Antibody substitutions against a Zn-dependent protease from Ahrensia

This site on a Zn-dependent protease from Ahrensia posed a mixed chemical problem. Its helices, strand and loops presented charged side chains, histidines and exposed backbone beside small nonpolar patches, so a binder had to cover the surface while satisfying polar groups.

Target: MAIEDTTKDWADRFAPDITTLEGIAHLAYAALPQEFRTLTANVPIHISEFPSEDITDDLGLESPFDILGLFEGEGASGKWTPGKKSSGNKLTLFRRAILDYWCENDETLHDIITHIIINELGMHYGLSEIQIADIENALD

Starting antibody Fv: VH: QVQLQQSGAELVKPGASVKISCKASGYTFTDYFINWVKQRPGKGLEWIGQILPGFDKVNYNGKFKGKATLTADKSSSTAYMQFSSLTSEDSAVYFCARDYEEDPRAMAYWGQGTTLTVSS VL: DIQMTQTTSSLSASLGDRVSISCRASQDIYNYLNWYQQKPDGTVKLLIHYASNLASGVPSRFSGSGFGTDYSLTITNLEQEDIATYFCQQTDSNSYTFGAGTKLEIK

Predicted structure:
Amino acid sequence: MAIEDTTKDWADRFAPDITTLEGIAHLAYAALPQEFRTLTANVPIHISEFPSEDITDDLGLESPFDILGLFEGEGASGKWTPGKKSSGNKLTLFRRAILDYWCENDETLHDIITHIIINELGMHYGLSEIQIADIENALD
Amino acid sequence: QVQLQQSGAELVKPGASVKISCKASGYTFTDYFINWVKQRPGKGLEWIGQILPGFDKVNYNGKFKGKATLTADKSSSTAYMQFSSLTSEDSAVYFCARDYEEDPRAMAYWGQGTTLTVSS
Amino acid sequence: DIQMTQTTSSLSASLGDRVSISCRASQDIYNYLNWYQQKPDGTVKLLIHYASNLASGVPSRFSGSGFGTDYSLTITNLEQEDIATYFCQQTDSNSYTFGAGTKLEIK
């Protein structure tokens, strides 16, 4: 009875689009500790389908599916990463790679996106691996 | 209970400097951004910049770099905005605003505004 | 700079009406869009953050919507206290910018 109802609901659904992932990323970021959010407040989070060819070439990626997120900007060091200067700090999440990872692993989109955000921003803002792990564990 | 009390109206001559204050209460002053916003009659709102008290980091709108200087005094929980080389274009109401705990990109608590008049 | 356009500078409506105020960005702003209310006495209040999230203490008759470059603020069951100027603000770039405002009046 319930199985037939849920099957029909899924038959008419599309995969999560960019707007859906933007909402998930915002909620995931908002749930992070206040001091982390203040530290990283000048970093907008964007969703793109794939990294650009320039980024793929610069990073030496074998496939555009090899990267789930990319920080561009100065972070805590004051040095611009990647090598080209842009108009500001930015974290880009890559929808197709995230969905591919999601299909292969037993994790929610929320948890996958949370992990990407903490690791990308934490690394570029000088957090140690222990500090990053502490943030992830506190969310449980 | 979060309150931002700004200094009173200023009447100054072109070429002078002015320093506007924003005294904060009801929260931990060092934990939140203080933003500054300019409003000229009929011109809407312009974001000047923000300061996180207790750090040396200030983010400026490029339009106001070199014109405005944002500082803070932790001991008095007071943020300051100083303008130099004033012109009539600087006549406006200036607000300070603290960020929103739920979203540090939003400005949830606003001061009452300080009117600056630059008149020759 | 990202330019924010509110094409309607003034809007008249009756008590109890439903009104919508539009805001358009010069490029995608990825839902980094806030709405503010400025009362005639000059006091400013945050209404909406991140395009659609209602700020604490704001009545549920206010709502925000949109994506990409096109956003709107909707007020239902218009009340006398809603007489104000409404500003959108983008925060996608490191140089935040506001729309010019839409003044709401009661006829």

All structures and effects on binding were computed, and none was measured. Numbering is sequential along each chain. Antibody residues are marked heavy or light, and all others belong to the target.

The first candidate, light Tyr30Phe/Asp92Gly, ranked far worse than the start. Light Tyr30 had rested against His46 on the target's strand while light Asp92 hydrogen-bonded to it. Losing the carboxylate may have mattered, but no reliable pose emerged to show this.

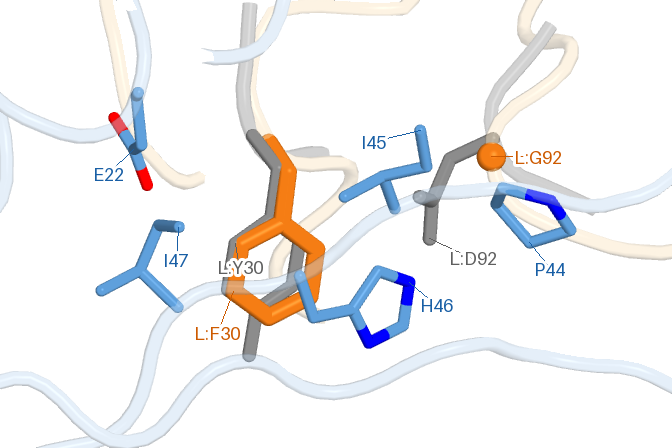
Light Tyr30Phe/Asp92Gly near target Pro44 and His46, with old side chains gray, new ones orange and target residues blue. Dashes in these pictures mark polar contacts in a single prediction; the description keeps to bonds found in a majority of the models.

Light Asn31Arg made the modelled interaction stronger and became the incumbent, the design on which further candidates were built. In CDR-L1, asparagine had only grazed Glu22. Arginine formed a salt bridge with it and a hydrogen bond to the Thr19 backbone, suggesting that length and positive charge suited this helix.

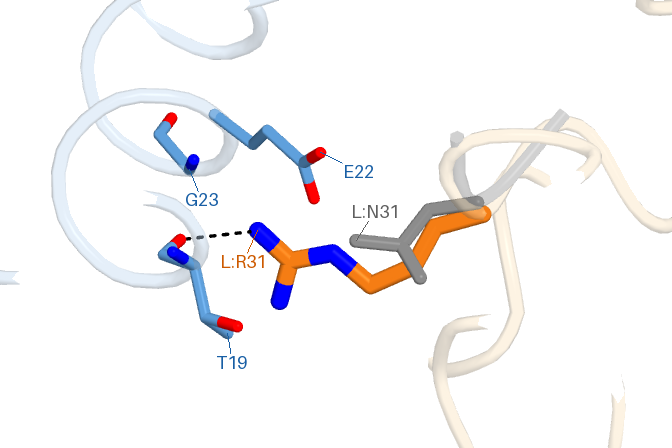
Light Asn31Arg beside target Thr19, Glu22 and Gly23.

Light Tyr32Ala/Tyr50Arg ranked far worse. Light Tyr32 had covered Pro44 and hydrogen-bonded to the Ile45 backbone, while light Tyr50 lay against His26. The candidate could not be placed with confidence, perhaps because both aromatic surfaces were gone.

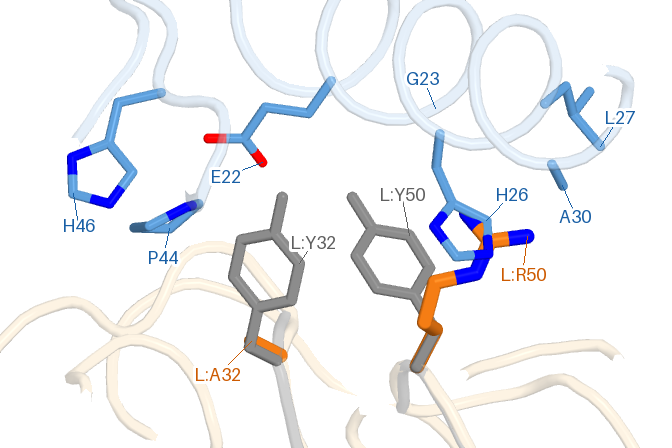
Light Tyr32Ala/Tyr50Arg laid onto the earlier pose, near target Glu22, His26 and Pro44.

Heavy Pro104Leu ranked better and was kept. This CDR-H3 proline had contacted Ala41, whereas leucine lay against Arg37 and Thr38. Heavy Asp31 gained a backbone hydrogen bond to Thr38, and heavy Arg105 lost its bond to the Val43 backbone. A closer fit along the helix probably outweighed that loss.

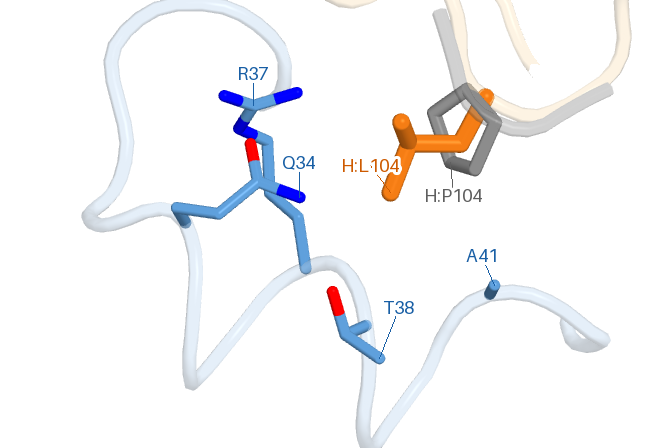
Heavy Pro104Leu beside target Arg37, Thr38 and Ala41.

With light Tyr50Trp/Asn94Asp, the modelled interaction got stronger, and both substitutions were carried forward. The larger ring in CDR-L2 retained His26 and spread over Glu22 and Gly23, while heavy Tyr32 gained a hydrogen bond to Gln34. Light position 94 stayed marginal near Gly88. Tryptophan seemed the likelier contributor, since glycine leaves room for a flat ring, but it was not tested alone.

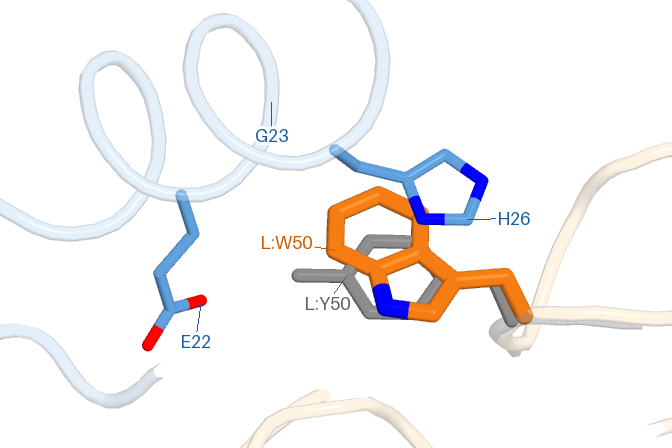
Light Tyr50Trp beside target Glu22, Gly23 and His26.

Heavy Leu52Ile ranked about the same and was not kept. This CDR-H2 position largely withdrew from Thr38, but heavy Phe55 settled against Thr38 and heavy Phe33 against Ala41, possibly compensating.

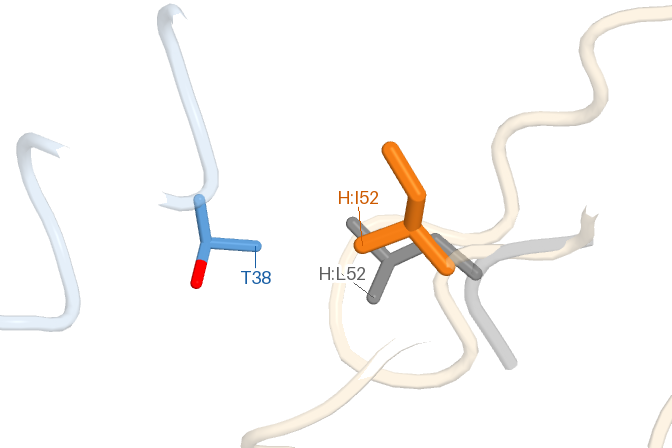
Heavy Leu52Ile beside target Thr38.

Heavy Asp103Tyr/Leu104Ser/Arg105Lys left the modelled interaction far weaker. Tyrosine reached His26 more fully than aspartate had, but serine gave up leucine's packing against Arg37 and Thr38. Lysine moved to Asn42, abandoning arginine's Ala41 backbone bond and Pro44 contact. These CDR-H3 losses plausibly exceeded the gain.

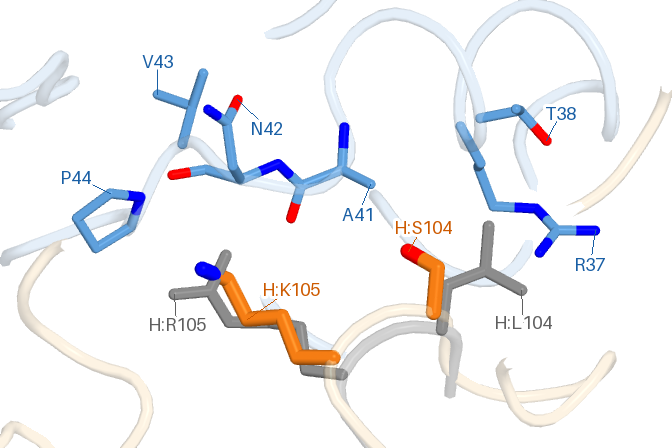
Heavy Leu104Ser/Arg105Lys near target Arg37, Thr38, Ala41, Asn42 and Pro44.

Heavy Phe33Ile/Leu52Ile/Asp99Thr ranked better and became the incumbent. Heavy position 33 still only brushed Thr38 and Ala41, heavy Ile52 eased away from Thr38, and heavy position 99 had no lasting target contact before or after. Heavy Phe55, however, gained packing against Thr38 and Leu39. The benefit may therefore have been indirect, although heavy Leu52Ile alone had not delivered it.

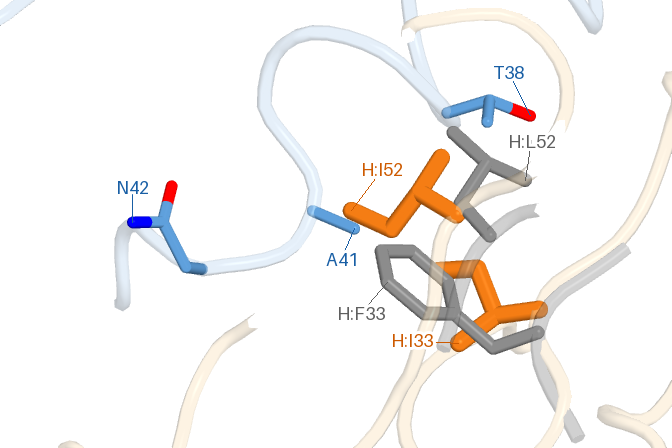
Heavy Phe33Ile/Leu52Ile near target Thr38, Ala41 and Asn42.

Light Tyr30Trp/Asp92Tyr/Asp94Val ranked worse. Tryptophan preserved the His46 packing and valine reached Asn42, but tyrosine exchanged aspartate's His46 hydrogen bond for contact with Pro44. Heavy Asp31 also lost its backbone bond to Thr38. New heavy-chain hydrogen bonds to Asn42 apparently did not make up the difference.

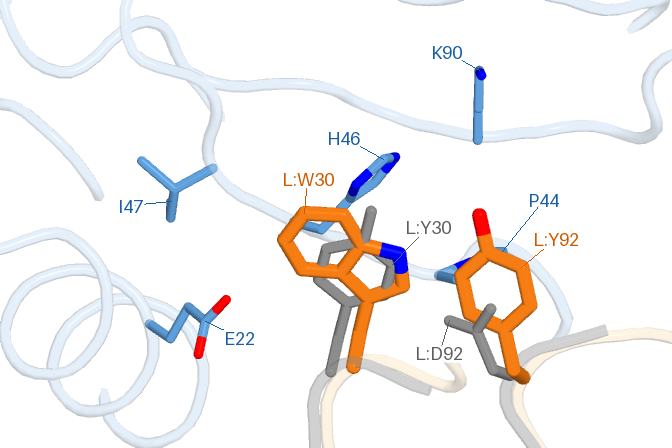
Light Tyr30Trp/Asp92Tyr near target Pro44 and His46.

Heavy Phe55Gln left the modelled interaction essentially unchanged, and the incumbent stayed. Glutamine lost the ring's contact with Glu35 but still lay against Thr38 and Leu39, suggesting that this patch did not require an aromatic partner.

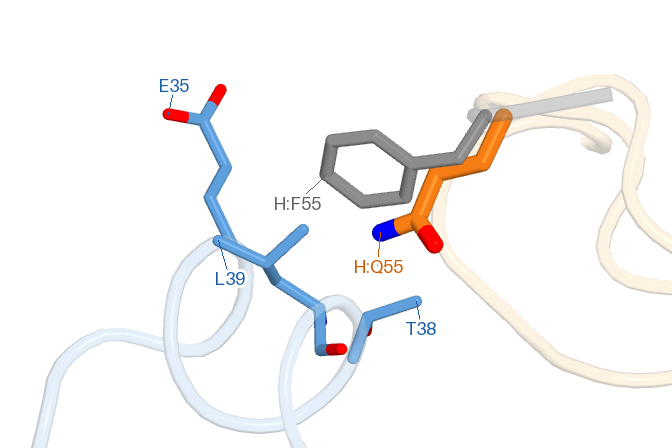
Heavy Phe55Gln beside target Glu35, Thr38 and Leu39.

Heavy Asp31Arg ranked about level with the incumbent and was set aside. The backbone hydrogen bonds from this CDR-H1 position to Gln34 and Thr38 persisted. Arginine added packing and hydrogen bonding to Gln34, perhaps offset by the cost of ordering a flexible side chain.

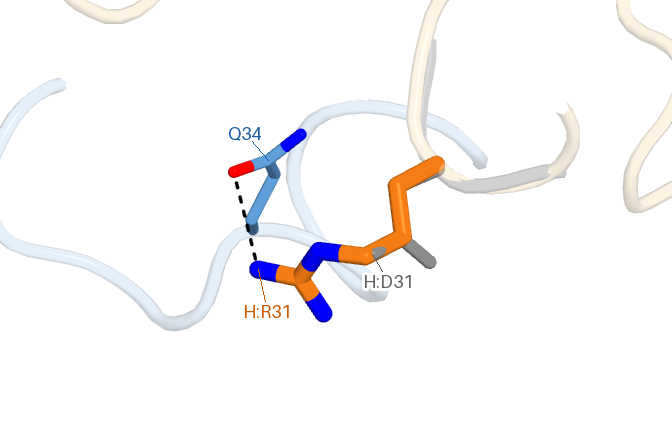
Heavy Asp31Arg beside target Gln34.

Heavy Arg105Asp with light Trp50Lys ranked far worse and gave no dependable pose. A short acid replaced the arginine that had engaged Ala41 and Pro44, and a flexible cation replaced the ring over Glu22, Gly23 and His26. Either substitution could have been responsible.

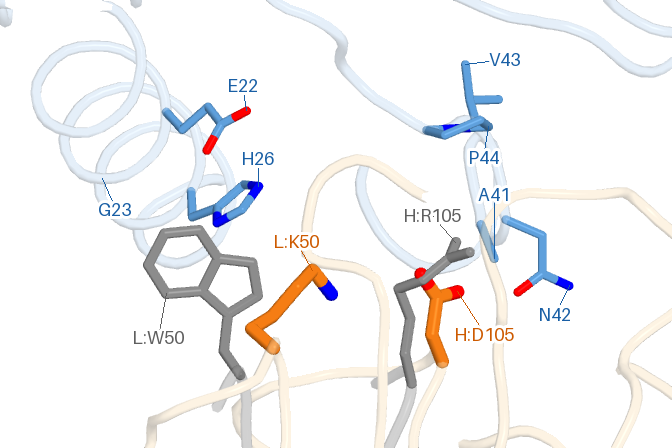
Heavy Arg105Asp and light Trp50Lys near target Glu22, His26, Ala41 and Pro44.

Heavy Tyr32Asp made little difference to the ranking and was dropped. Tyrosine's packing against Gln34 disappeared and aspartate merely skimmed Thr38, so that ring seemed dispensable.

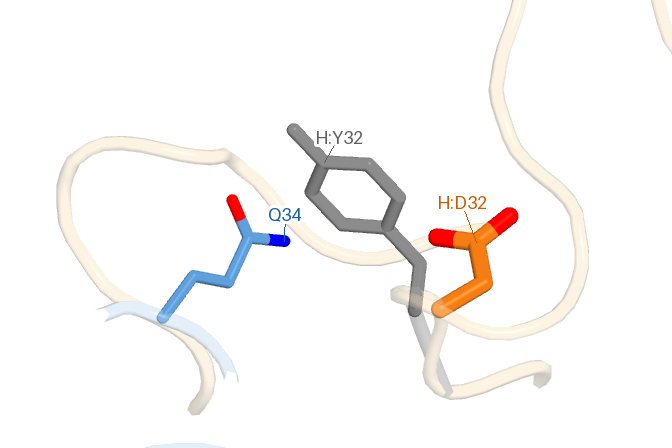
Heavy Tyr32Asp near target Gln34.

Heavy Glu101Gly with light Tyr30Arg made the modelled interaction far weaker. Glycine lost glutamate's backbone hydrogen bond to Arg37, perhaps by loosening CDR-H3, and heavy Arg105 left Pro44. Light Arg30 kept the His46 contact and formed a salt bridge to Glu22, but light Arg31 lost its bonds to Glu22 and Thr19. The new charge pair thus appeared only to replace an existing one.

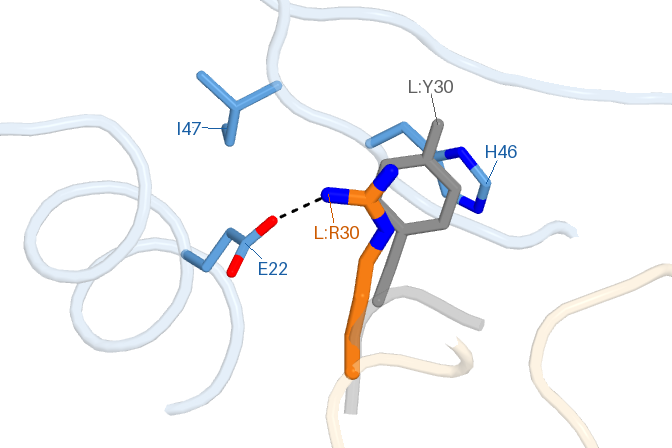
Light Tyr30Arg near target Glu22, His46 and Ile47.

Heavy Arg105Lys alone ranked about the same and was not adopted. Lysine kept the Ala41 backbone bond while losing the Pro44 packing. This suggested that the earlier CDR-H3 triple substitution had suffered from its other changes or from their combination.

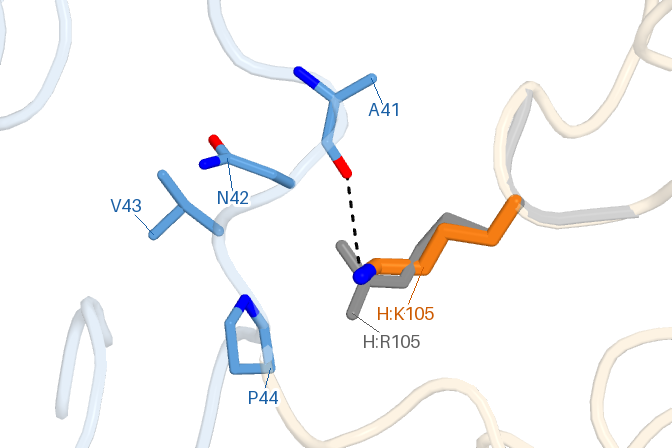
Heavy Arg105Lys near target Ala41 and Pro44.

The best design carried light Asn31Arg/Tyr50Trp/Asn94Asp and heavy Phe33Ile/Leu52Ile/Asp99Thr/Pro104Leu. It ranked far better than the start, with a confidently predicted interface.

Final design: VH: QVQLQQSGAELVKPGASVKISCKASGYTFTDYIINWVKQRPGKGLEWIGQIIPGFDKVNYNGKFKGKATLTADKSSSTAYMQFSSLTSEDSAVYFCARTYEEDLRAMAYWGQGTTLTVSS VL: DIQMTQTTSSLSASLGDRVSISCRASQDIYRYLNWYQQKPDGTVKLLIHWASNLASGVPSRFSGSGFGTDYSLTITNLEQEDIATYFCQQTDSDSYTFGAGTKLEIK

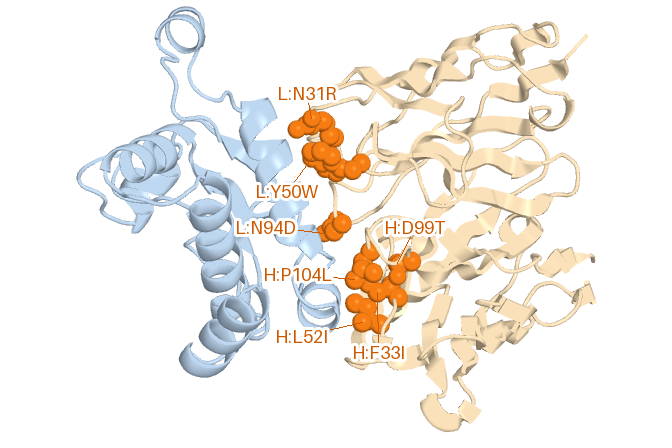
The final complex, with the target pale blue, the binder pale orange and side chains that differ from the start as orange spheres.

On the light chain, the predictions favored a long cation at position 31 for target Glu22 and Thr19, and probably a broad aromatic at position 50 over target Gly23 and His26. Along target Pro44 to His46, they favored retaining light Tyr30, light Tyr32 and the hydrogen-bonding light Asp92, although these were changed only in combinations.

On the heavy chain, they favored a nonpolar leucine at position 104 against target Arg37 and Thr38, and arginine or lysine at position 105 for the target's Ala41 backbone. The backbone bond of heavy Glu101 appeared worth preserving, and heavy Phe33Ile/Leu52Ile/Asp99Thr helped as a set. Heavy positions 31, 32 and 55 each tolerated a quite different side chain. The predictions disfavored combinations that stripped the light-chain aromatic rings, gave up the His46 hydrogen bond, shrank the contacting CDR-H3 residues or set a second arginine competing for Glu22.